# Antibody substitutions at a nucleotidyltransferase surface

A loop aspartate, ringed by lysines from both antibody chains, was the most distinctive residue of this site on a bacterial polymerase beta nucleotidyltransferase domain-containing protein. The binder was an antibody Fv. All the complexes described here were modelled, and the binding outcomes are predictions drawn from them, with nothing measured.

Target sequence: MQLNKTNVIENAHKYAELVRKQFNPYKIVLFGSYAKGNWAENSDIDIAVIVENINDDFLTTSKMLNKLTRNIDYRIEPILLEKNDDRSGFLSSILLYGITL

Starting antibody: VH: EVQLLESGGGLVQPGGSLRLSCAASGFTLRIFRMSWVRQAPGKGLEWVSSINPGGDIRYYADSVKGRFTISRDNSKNTLYLQMNSLRAEDTAVYYCARKGYDLRGIPNSIPVWGQGTTVTVSS VL: QAVLTQPASLSASPGASASLTCTLRSGLNAGRLYIYWYQQKPGSPPQYLLRYLSDSSKQQGSGVPSRFSGSKDASANAGILLISGLQSEDEADYYCMIKHKKAYVFGGGTKLTVL

Backbone model:
């Protein structure tokens, strides 16, 4: 069974809404193959949740971000990033090509 | 440069235990899904286990479920595989692998993996 | 039924082409999945060659010669690794792989002999 790209984008927005209800992120960005347009049927739906700082609650926050995927789309793979930690250019790149949710 | 270095393999008797480590360098482990893949002598590649970036969602092949535990310590940039109740069929080279992105997060990368560590289970 | 099926062996002459097939079981559609290809020489870890979804969605591994390419055979529900201009160093085991339900699933491998 295949989900189309429109369904994936809608699910990404639903996920972002749930995240904002639980957290106060700086931005939530869809990136990866669905944002680039080179997705396959079982590609991950890569979503970056960008916060000002992670502090000591990284594991707790990551666990809650993953829990929120369960009722939406199992392909969603959230990653937790800090706004001000971009030593590799990873954050800048996904902000450039990604889809803000 | 990105590197994955497996260690902790060795010779062990059936029913024994080993803990494998995979040290990551050149990237921040906590961003990535990580996996273990093994290859028995003269056999093909077999996926063993995966763990999400946060460490709270873990997946296992049926052949190892209940006996192996994958974990990560993001502060040490290290992935682990605890192997218990080892059997002769667990004899293999064990590789760790990282979900593929380039350094800028562009999604044309493939899984990156290391050189492997050998586990031998024999009496 | 195995998820991915590869022939156990294949032989081809130097300078010729080899087509290595990776057939997906029924219920999976090769046309909708990236198929990853790896080369493994004796005593070495596997090396990534390429992935292929379509001509517009593919990736060559770093340093992998262009004579390695991917394609699909829709009627056979298969991915294909094409190696043109075969050289003696292409003699190796070749594995296909897909992502399936958050796992990696490998084929049994094909031993390519260059005679």
């Amino acid at each position: 069974m295949q989900l189309n790209k429109t369904n994936v984008i809608e699910n990404a927005h639903k996920y972002a809404e749930l995240v904002r209800k639980q957290f106060n992120p700086y931005k939530i960005v869809l990136f990866g193959s669905y944002a680039k347009g080179n997705w396959a049927e079982n590609s991950d739906i890569d979503i970056a949740v960008i916060v000002e700082n992670i502090n000591d609650d990284f594991l707790t926050t990551s666990k809650m971000l993953n829990k929120l995927t369960r009722n939406i789309d199992y392909r969603i793979e959230p990653i937790l990033l800090e706004k001000n930690d971009d030593r590799s250019g990873f954050l800048s790149s996904i902000l450039l090509y990604g889809i803000t949710l | 440069e990105v590197q994955l270095l497996e260690s902790g393999g060795g010779l062990v008797q059936p029913g024994g235990s080993l803990r494998l480590s995979c040290a990551a360098s050149g990237f921040t482990l906590r961003i990535f899904r990580m996996s273990w893949v093994r290859q028995a002598p003269g056999k093909g590649l077999e996926w063993v286990s995966s763990i999400n970036p946060g460490g709270d969602i873990r997946y296992y092949a049926d052949s190892v479920k209940g006996r192996f535990t994958i974990s990560r310590d993001n502060s040490k940039n290290t992935l682990y595989l605890q192997m218990n109740s080892l059997r002769a069929e667990d004899t293999a080279v064990y590789y760790c692998a990282r979900k593929g992105y380039d350094l800028r997060g562009i999604p044309n990368s493939i899984p990156v993996w290391g050189q492997g560590t050998t586990v031998t289970v024999s009496s | 039924q195995a998820v991915l099926t590869q022939p156990a062996s294949l032989s081809a002459s130097p300078g010729a082409s080899a087509s290595l097939t990776c057939t997906l079981r029924s219920g999976l559609n090769a046309g909708r999945l990236y198929i990853y290809w790896y080369q493994q020489k004796p005593g070495s870890p596997p090396q990534y060659l390429l992935r292929y979804l379509s001509d517009s969605s593919k990736q060559q591994g770093s340093g992998v010669p262009s004579r390695f390419s991917g394609s699909k055979d829709a009627s056979a529900n298969a991915g294909i690794l094409l190696i043109s201009g075969l050289q003696s160093e292409d003699e190796a085991d070749y594995y296909c792989m897909i992502k399936h339900k958050k796992a990696y699933v490998f084929g049994g491998g094909t031993k390519l002999t260059v005679l």

Numbering runs sequentially along each chain and follows no antibody scheme. The aspartate, target Asp44, formed an acidic patch with Asp46 and Glu77. The target also presented aromatic side chains, including Phe31, Phe58, Phe90 and Tyr97. Each round modified the best design so far, the incumbent, and was judged against it.

## Round 1: heavy-chain R30S

Heavy-chain Arg30, in CDR-H1, lay against target Phe58, hydrogen-bonded to the Leu80 backbone and paired with Asp85. In the prediction, the R30S variant looked like neither a better nor a worse binder, so the starting design stayed. Serine kept only the Phe58 contact, suggesting that the arginine's polar links brought little net benefit.

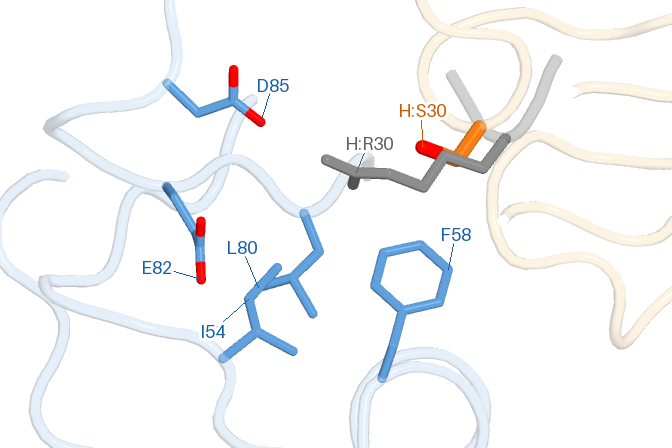
Heavy-chain R30S near target Phe58, Leu80 and Asp85, with the old side chain gray, the new one orange and target residues blue. In every panel, a dashed line is a polar contact in that particular model; a bond that most other predictions lack is treated as absent in the text.

## Round 2: heavy-chain I31V

Next door, heavy-chain Ile31 rested on target Phe90. With I31V, predicted binding was preserved, and the incumbent was unchanged. The shorter valine left Phe90 and only grazed target Leu80, while light-chain Lys99 lost a backbone hydrogen bond to target Asn42. Neither lost contact seemed essential.

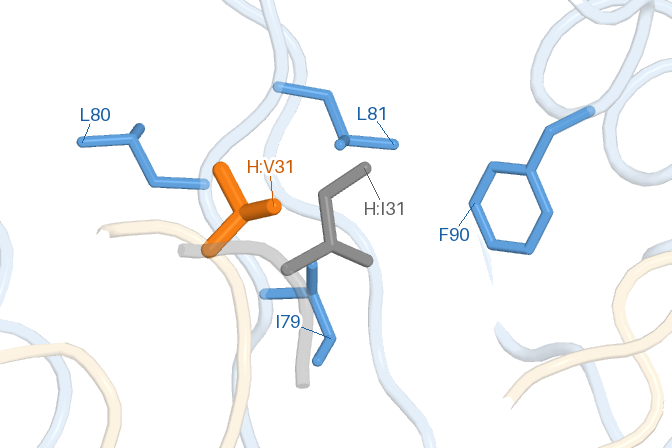
Heavy-chain I31V beside target Leu80, Leu81 and Phe90.

## Round 3: heavy-chain D56V

Heavy-chain Asp56, in CDR-H2, sat against target Lys63 and hydrogen-bonded to Asn66. What followed from D56V was a predicted enhancement of binding, and this variant became the incumbent.

Valine gave up the hydrogen bond and fitted against target Ser62 and Lys63. A nearby lysine might seem to call for an acid, but the aspartate had made no salt bridge there. A small nonpolar group probably covered this helical surface without the cost of stripping water from a carboxylate.

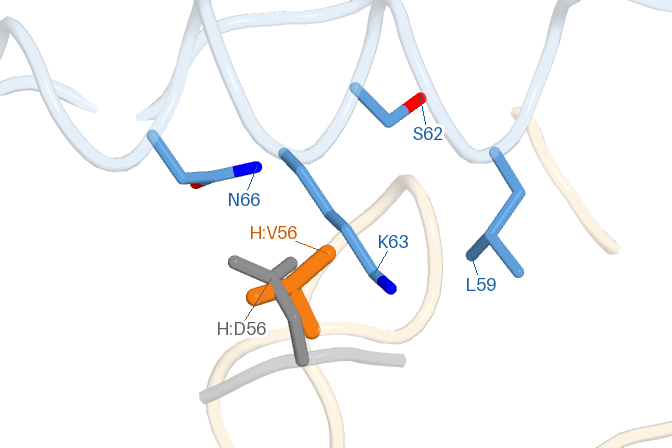
Heavy-chain D56V with target Ser62, Lys63 and Asn66.

## Round 4: heavy-chain R30S and Y101R, light-chain R32K

In the new incumbent, heavy-chain Arg30 contacted target Phe58 and Glu82, and heavy-chain Tyr101, in CDR-H3, lay against target Phe31 and Phe90. Light-chain Arg32, in CDR-L1, held target Glu41 through packing, a backbone hydrogen bond and a salt bridge. With these substitutions applied, binding was expected to weaken, and they were dropped.

Heavy-chain Arg101 paired with target Asp46 and kept Phe90, but lost Phe31. Heavy-chain Ser30 made no lasting contact, and salt bridges disappeared at light-chain position 32 and heavy-chain Arg33. The new ion pair apparently could not offset these losses, although no single substitution could be blamed.

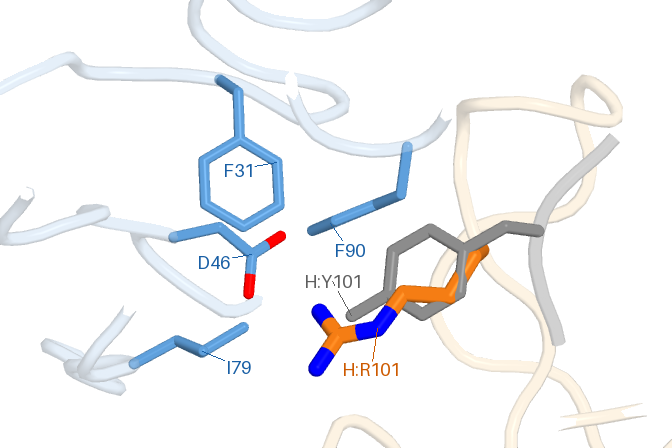
Heavy-chain Y101R among target Phe31, Asp46, Ile79 and Phe90.

## Round 5: heavy-chain Y101H and P107M

Within CDR-H3, heavy-chain Tyr101 spanned target Phe31 and Phe90, while heavy-chain Pro107 sat on target Gly32. The calculations indicated that Y101H with P107M disfavored complex formation, so neither was kept.

Histidine retained only target Phe90, and methionine found no stable partner. Heavy-chain Lys99 lost its salt bridges to target Asp44 and Asp46, though heavy-chain Arg33 picked up the latter. The smaller ring, a loop loosened by losing proline, or both could have been responsible.

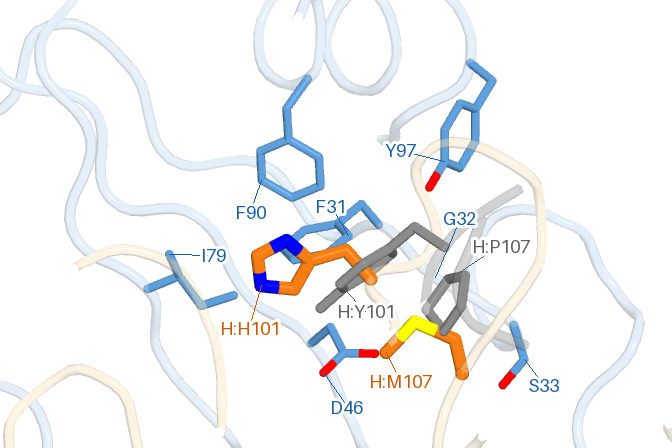
Heavy-chain Y101H and P107M with target Phe31, Gly32, Asp46 and Phe90.

## Round 6: heavy-chain Y101N, light-chain Y34F

Heavy-chain Tyr101 again started against the target phenylalanines. Light-chain Tyr34, in CDR-L1, touched target Asn38 and Ala40 and hydrogen-bonded to the Asn38 backbone. The modelled variant looked like a worse binder than the incumbent and was set aside.

The antibody shifted on the target, and heavy-chain Asn101 scarcely reached target Phe90. Light-chain Phe34 lost the hydroxyl's bond but lay along target Asn38, Trp39 and Ala40, with a backbone bond to Asn42. Lost aromatic packing at heavy-chain position 101 was a plausible cause, though the light-chain change may have contributed.

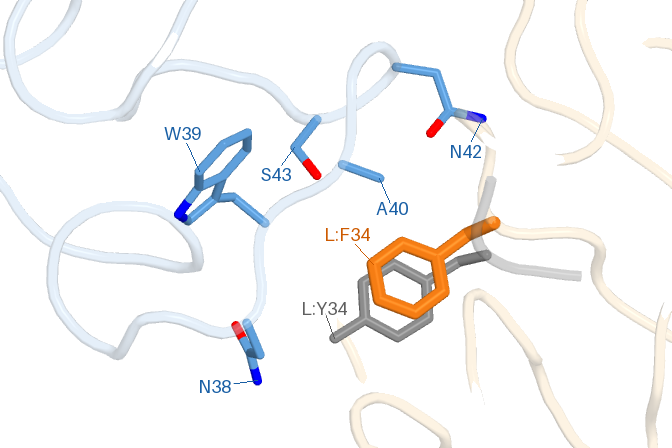
Light-chain Y34F alongside target Asn38, Trp39, Ala40 and Asn42.

## Round 7: heavy-chain R30S, R33K and I106F

Heavy-chain Arg30 contacted target Phe58 and Glu82, and its CDR-H1 neighbor Arg33 paired with target Glu77. Heavy-chain Ile106, in CDR-H3, touched target Lys36 and Tyr97. Predicted binding was enhanced in the triple mutant, which became the incumbent, still carrying D56V.

Heavy-chain Lys33 paired with target Asp44, while heavy-chain Lys99 released target Asp44 and Asp46. The phenylalanine kept the isoleucine's partners, and the serine only brushed target Phe58. Rearranged charge pairing at the acidic patch may have helped, but this round alone could not assign credit.

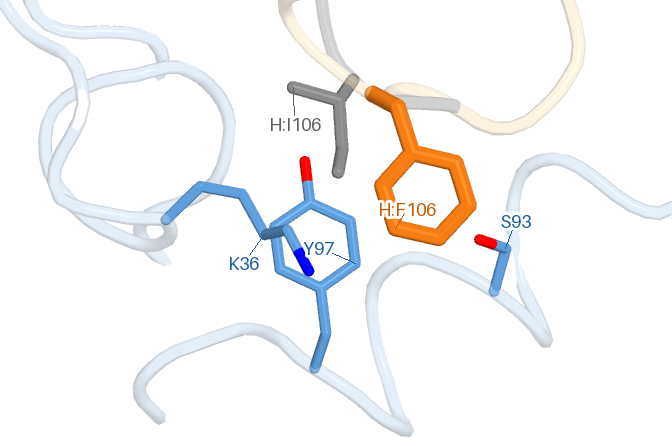
Heavy-chain I106F near target Lys36, Ser93 and Tyr97.

## Round 8: heavy-chain S30R

Heavy-chain Ser30 had only a glancing contact with target Phe58. With arginine restored, binding was expected to weaken, so the incumbent stood. Arginine settled on Phe58 without a salt bridge, and light-chain Lys99 lost a hydrogen bond to target Asn42. The contacts did not clearly explain the result, and the tie in round 1 suggested that the effect depended on the surrounding sequence.

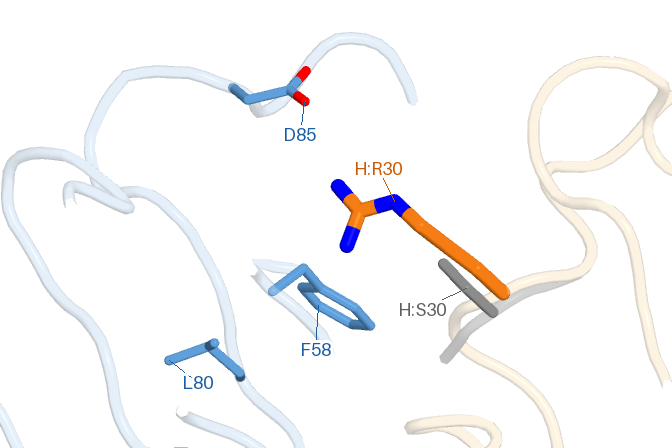
Heavy-chain S30R with target Phe58, Leu80 and Asp85.

## Round 9: heavy-chain S30R and F106I

Heavy-chain Ser30 still skimmed target Phe58, and heavy-chain Phe106 lay against target Lys36 and Tyr97. Reverting both brought a predicted enhancement of binding. The new incumbent differed from the start only by heavy-chain R33K and D56V.

Arginine rested on target Phe58 and isoleucine on Tyr97. Comparison with round 8 favored isoleucine over phenylalanine in this background, for reasons the contacts left unclear. The design also differed from the round 3 incumbent by R33K alone, so the successive gains pointed to that lysine, whose compact charged tip perhaps suited the acidic patch better.

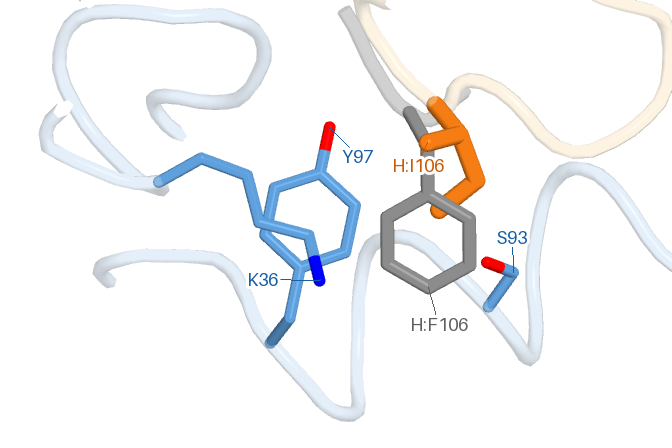
Heavy-chain F106I beside target Lys36, Ser93 and Tyr97.

## Round 10: heavy-chain I57A, R104P and I106F

Heavy-chain Ile57, in CDR-H2, touched target Asn66. In CDR-H3, heavy-chain Arg104 lay against target Ser93 and bonded to it through its backbone, while heavy-chain Ile106 met target Tyr97. The calculations indicated that the combination was neutral toward complex formation, and it was not adopted.

Alanine nearly lost target Asn66, proline kept the Ser93 bond and reached Tyr97, and phenylalanine moved onto Gly89 and Phe90. CDR-H3 seemed to have traded one set of contacts for another of similar worth.

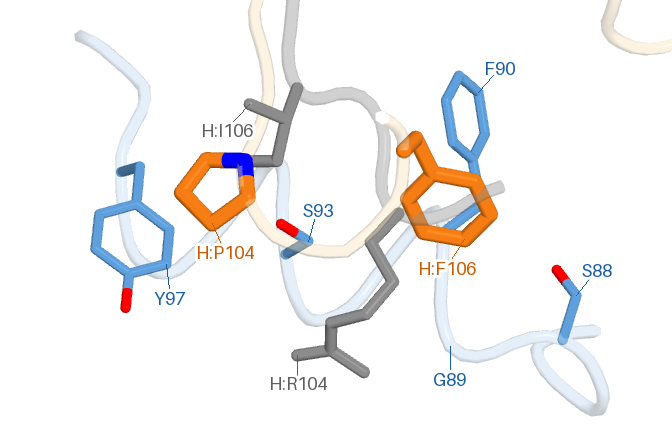
Heavy-chain R104P and I106F near target Gly89, Phe90, Ser93 and Tyr97, with the old binder laid onto the new pose.

## Round 11: heavy-chain R104P

Heavy-chain Arg104, the partner of target Ser93, was now replaced on its own. The R104P variant was predicted to bind neither better nor worse than the incumbent, which remained. This time proline lacked the Ser93 bond. It leaned on target Tyr97, which heavy-chain Gly105 and Ile106 released. The arginine's charge was apparently dispensable when proline supplied other packing.

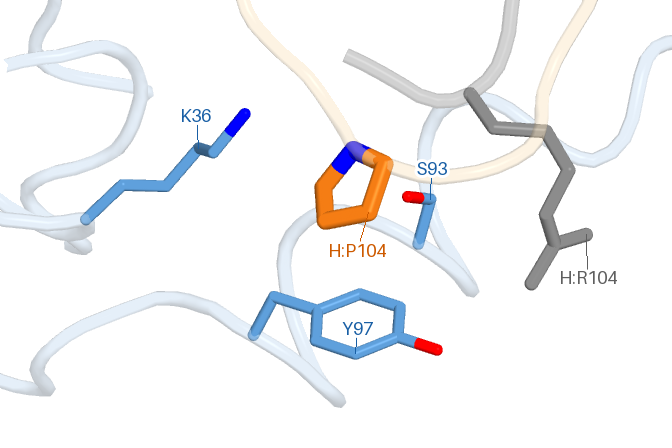
Heavy-chain R104P near target Ser93 and Tyr97, with the old binder superposed on the new pose.

## Round 12: heavy-chain K33N and G105M, light-chain R32K

Heavy-chain Lys33 paired with target Asp44, the backbone of heavy-chain Gly105 bonded to target Tyr97, and light-chain Arg32 held target Glu41. Predicted binding was greatly diminished in this mutant, and it was discarded.

The binding orientation changed. Asparagine made only slight contact with target Glu77, and methionine touched Tyr97 without the hydrogen bond. Light-chain Lys32 added a salt bridge to target Glu41, and heavy-chain Lys99 regained the target aspartates, but these did not compensate. Removing a charge from CDR-H1 or crowding the CDR-H3 glycine position could each have been costly.

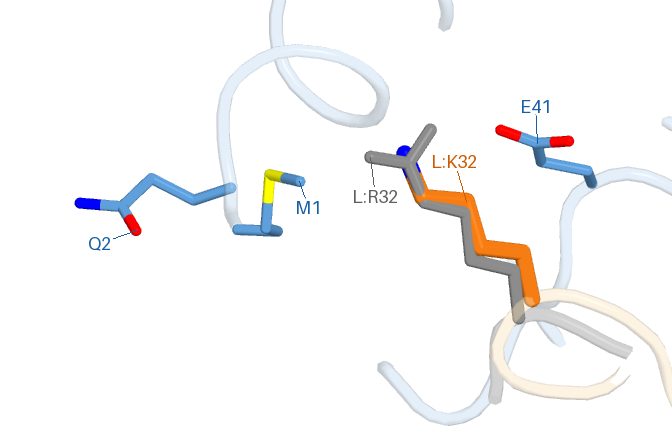
Light-chain R32K with target Met1, Gln2 and Glu41.

## Round 13: heavy-chain N108Q

Heavy-chain Asn108, in CDR-H3, had no persistent contact with the target. Changing it by N108Q had no net effect on predicted binding, and the incumbent stayed. Glutamine found no partner either, although heavy-chain Ile106 gained target Lys36. A conservative change off the contact surface presumably had little to disturb.

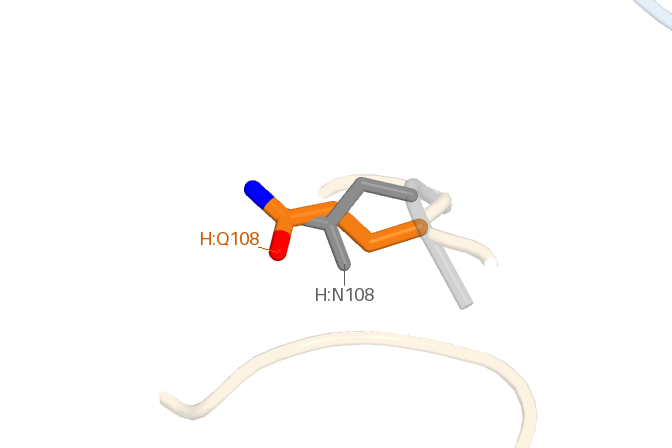
Heavy-chain N108Q, with no target residue near enough to be drawn.

## Round 14: heavy-chain R104Q

Heavy-chain Arg104 held target Ser93 through packing and a backbone hydrogen bond. With R104Q applied, binding was expected to weaken sharply, so arginine was retained.

Glutamine hardly reached Ser93. Heavy-chain Ile106 lost target Tyr97, and heavy-chain Asn52 and Val56 lost target Asn66. Since proline had been tolerated, lost charge alone was an unlikely explanation. Glutamine may have offered neither arginine's packing nor proline's alternative, with effects spreading to CDR-H2.

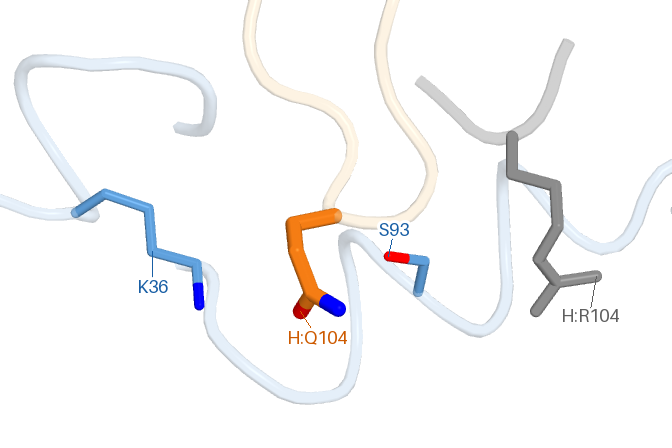
Heavy-chain R104Q near target Lys36 and Ser93, with the old binder overlaid on the new pose.

## Round 15: heavy-chain I57E and Y101A, light-chain H100Q

Heavy-chain Ile57 touched target Asn66, and heavy-chain Tyr101 nestled among target Phe31, Asp46 and Phe90. Light-chain His100, in CDR-L3, grazed target Asn42. The calculations indicated that these substitutions strongly disfavored complex formation, and none was kept.

Glutamate retained target Asn66 and paired with Arg70, but alanine kept only a trace of the Phe90 contact, and glutamine had no steady partner. Hydrogen bonds to target Asn66, Ser93 and Tyr97 also vanished. The space left by the tyrosine was the likeliest cause, though its effect was not isolated.

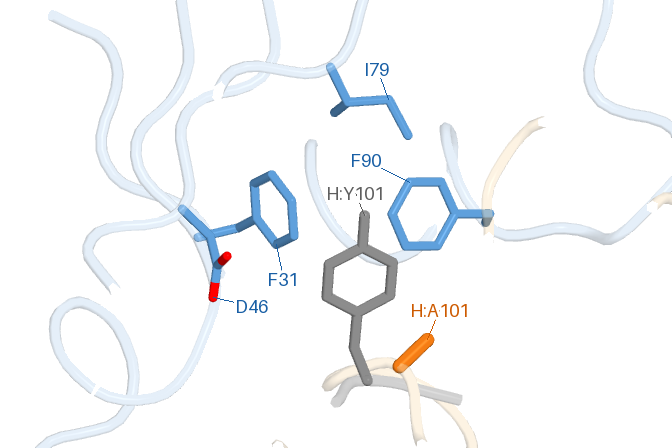
Heavy-chain Y101A among target Phe31, Asp46, Ile79 and Phe90.

## The final design and what the target wanted

The best design was the round 9 incumbent, carrying heavy-chain R33K and D56V. It was predicted to bind far better than the start, and its interface was modelled with confidence.

Final antibody: VH: EVQLLESGGGLVQPGGSLRLSCAASGFTLRIFKMSWVRQAPGKGLEWVSSINPGGVIRYYADSVKGRFTISRDNSKNTLYLQMNSLRAEDTAVYYCARKGYDLRGIPNSIPVWGQGTTVTVSS VL: QAVLTQPASLSASPGASASLTCTLRSGLNAGRLYIYWYQQKPGSPPQYLLRYLSDSSKQQGSGVPSRFSGSKDASANAGILLISGLQSEDEADYYCMIKHKKAYVFGGGTKLTVL

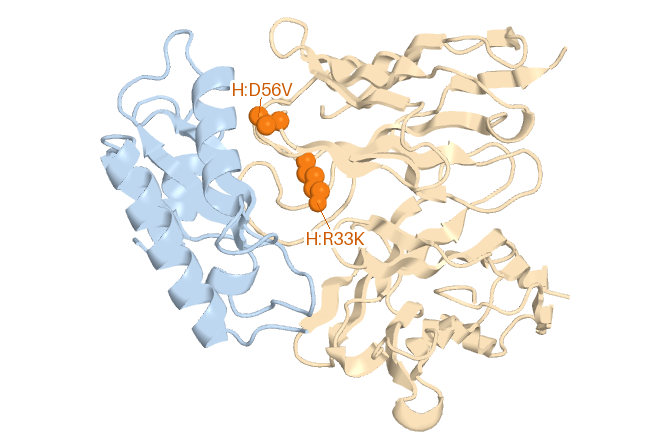
The whole final complex, with the target pale blue, the antibody pale orange and the side chains of heavy-chain R33K and D56V as orange spheres.

The predictions favored lysines facing target Asp44 and Glu77, supplied by heavy-chain Lys33 alongside the unvaried light-chain Lys99 and Lys102. Against the target helix bearing Ser62, Lys63 and Asn66, they preferred a small nonpolar valine to aspartate at heavy-chain position 56. They also appeared to favor a large aromatic side chain at heavy-chain position 101, against target Phe31 and Phe90. Every variant lacking that tyrosine fared worse, although each carried other substitutions.

Near target Ser93 and Tyr97, the predictions accepted arginine or proline at heavy-chain position 104 and favored isoleucine at 106 in the final background. Heavy-chain Gly105 and Pro107 and light-chain Arg32 and Tyr34 seemed prudent to keep, on the weaker evidence of combined substitutions. Heavy-chain positions 31 and 108 tolerated conservative changes, while position 30 depended on context. The predictions argued against glutamine at heavy-chain position 104, and against counting on a new salt bridge to repay lost packing and backbone hydrogen bonds.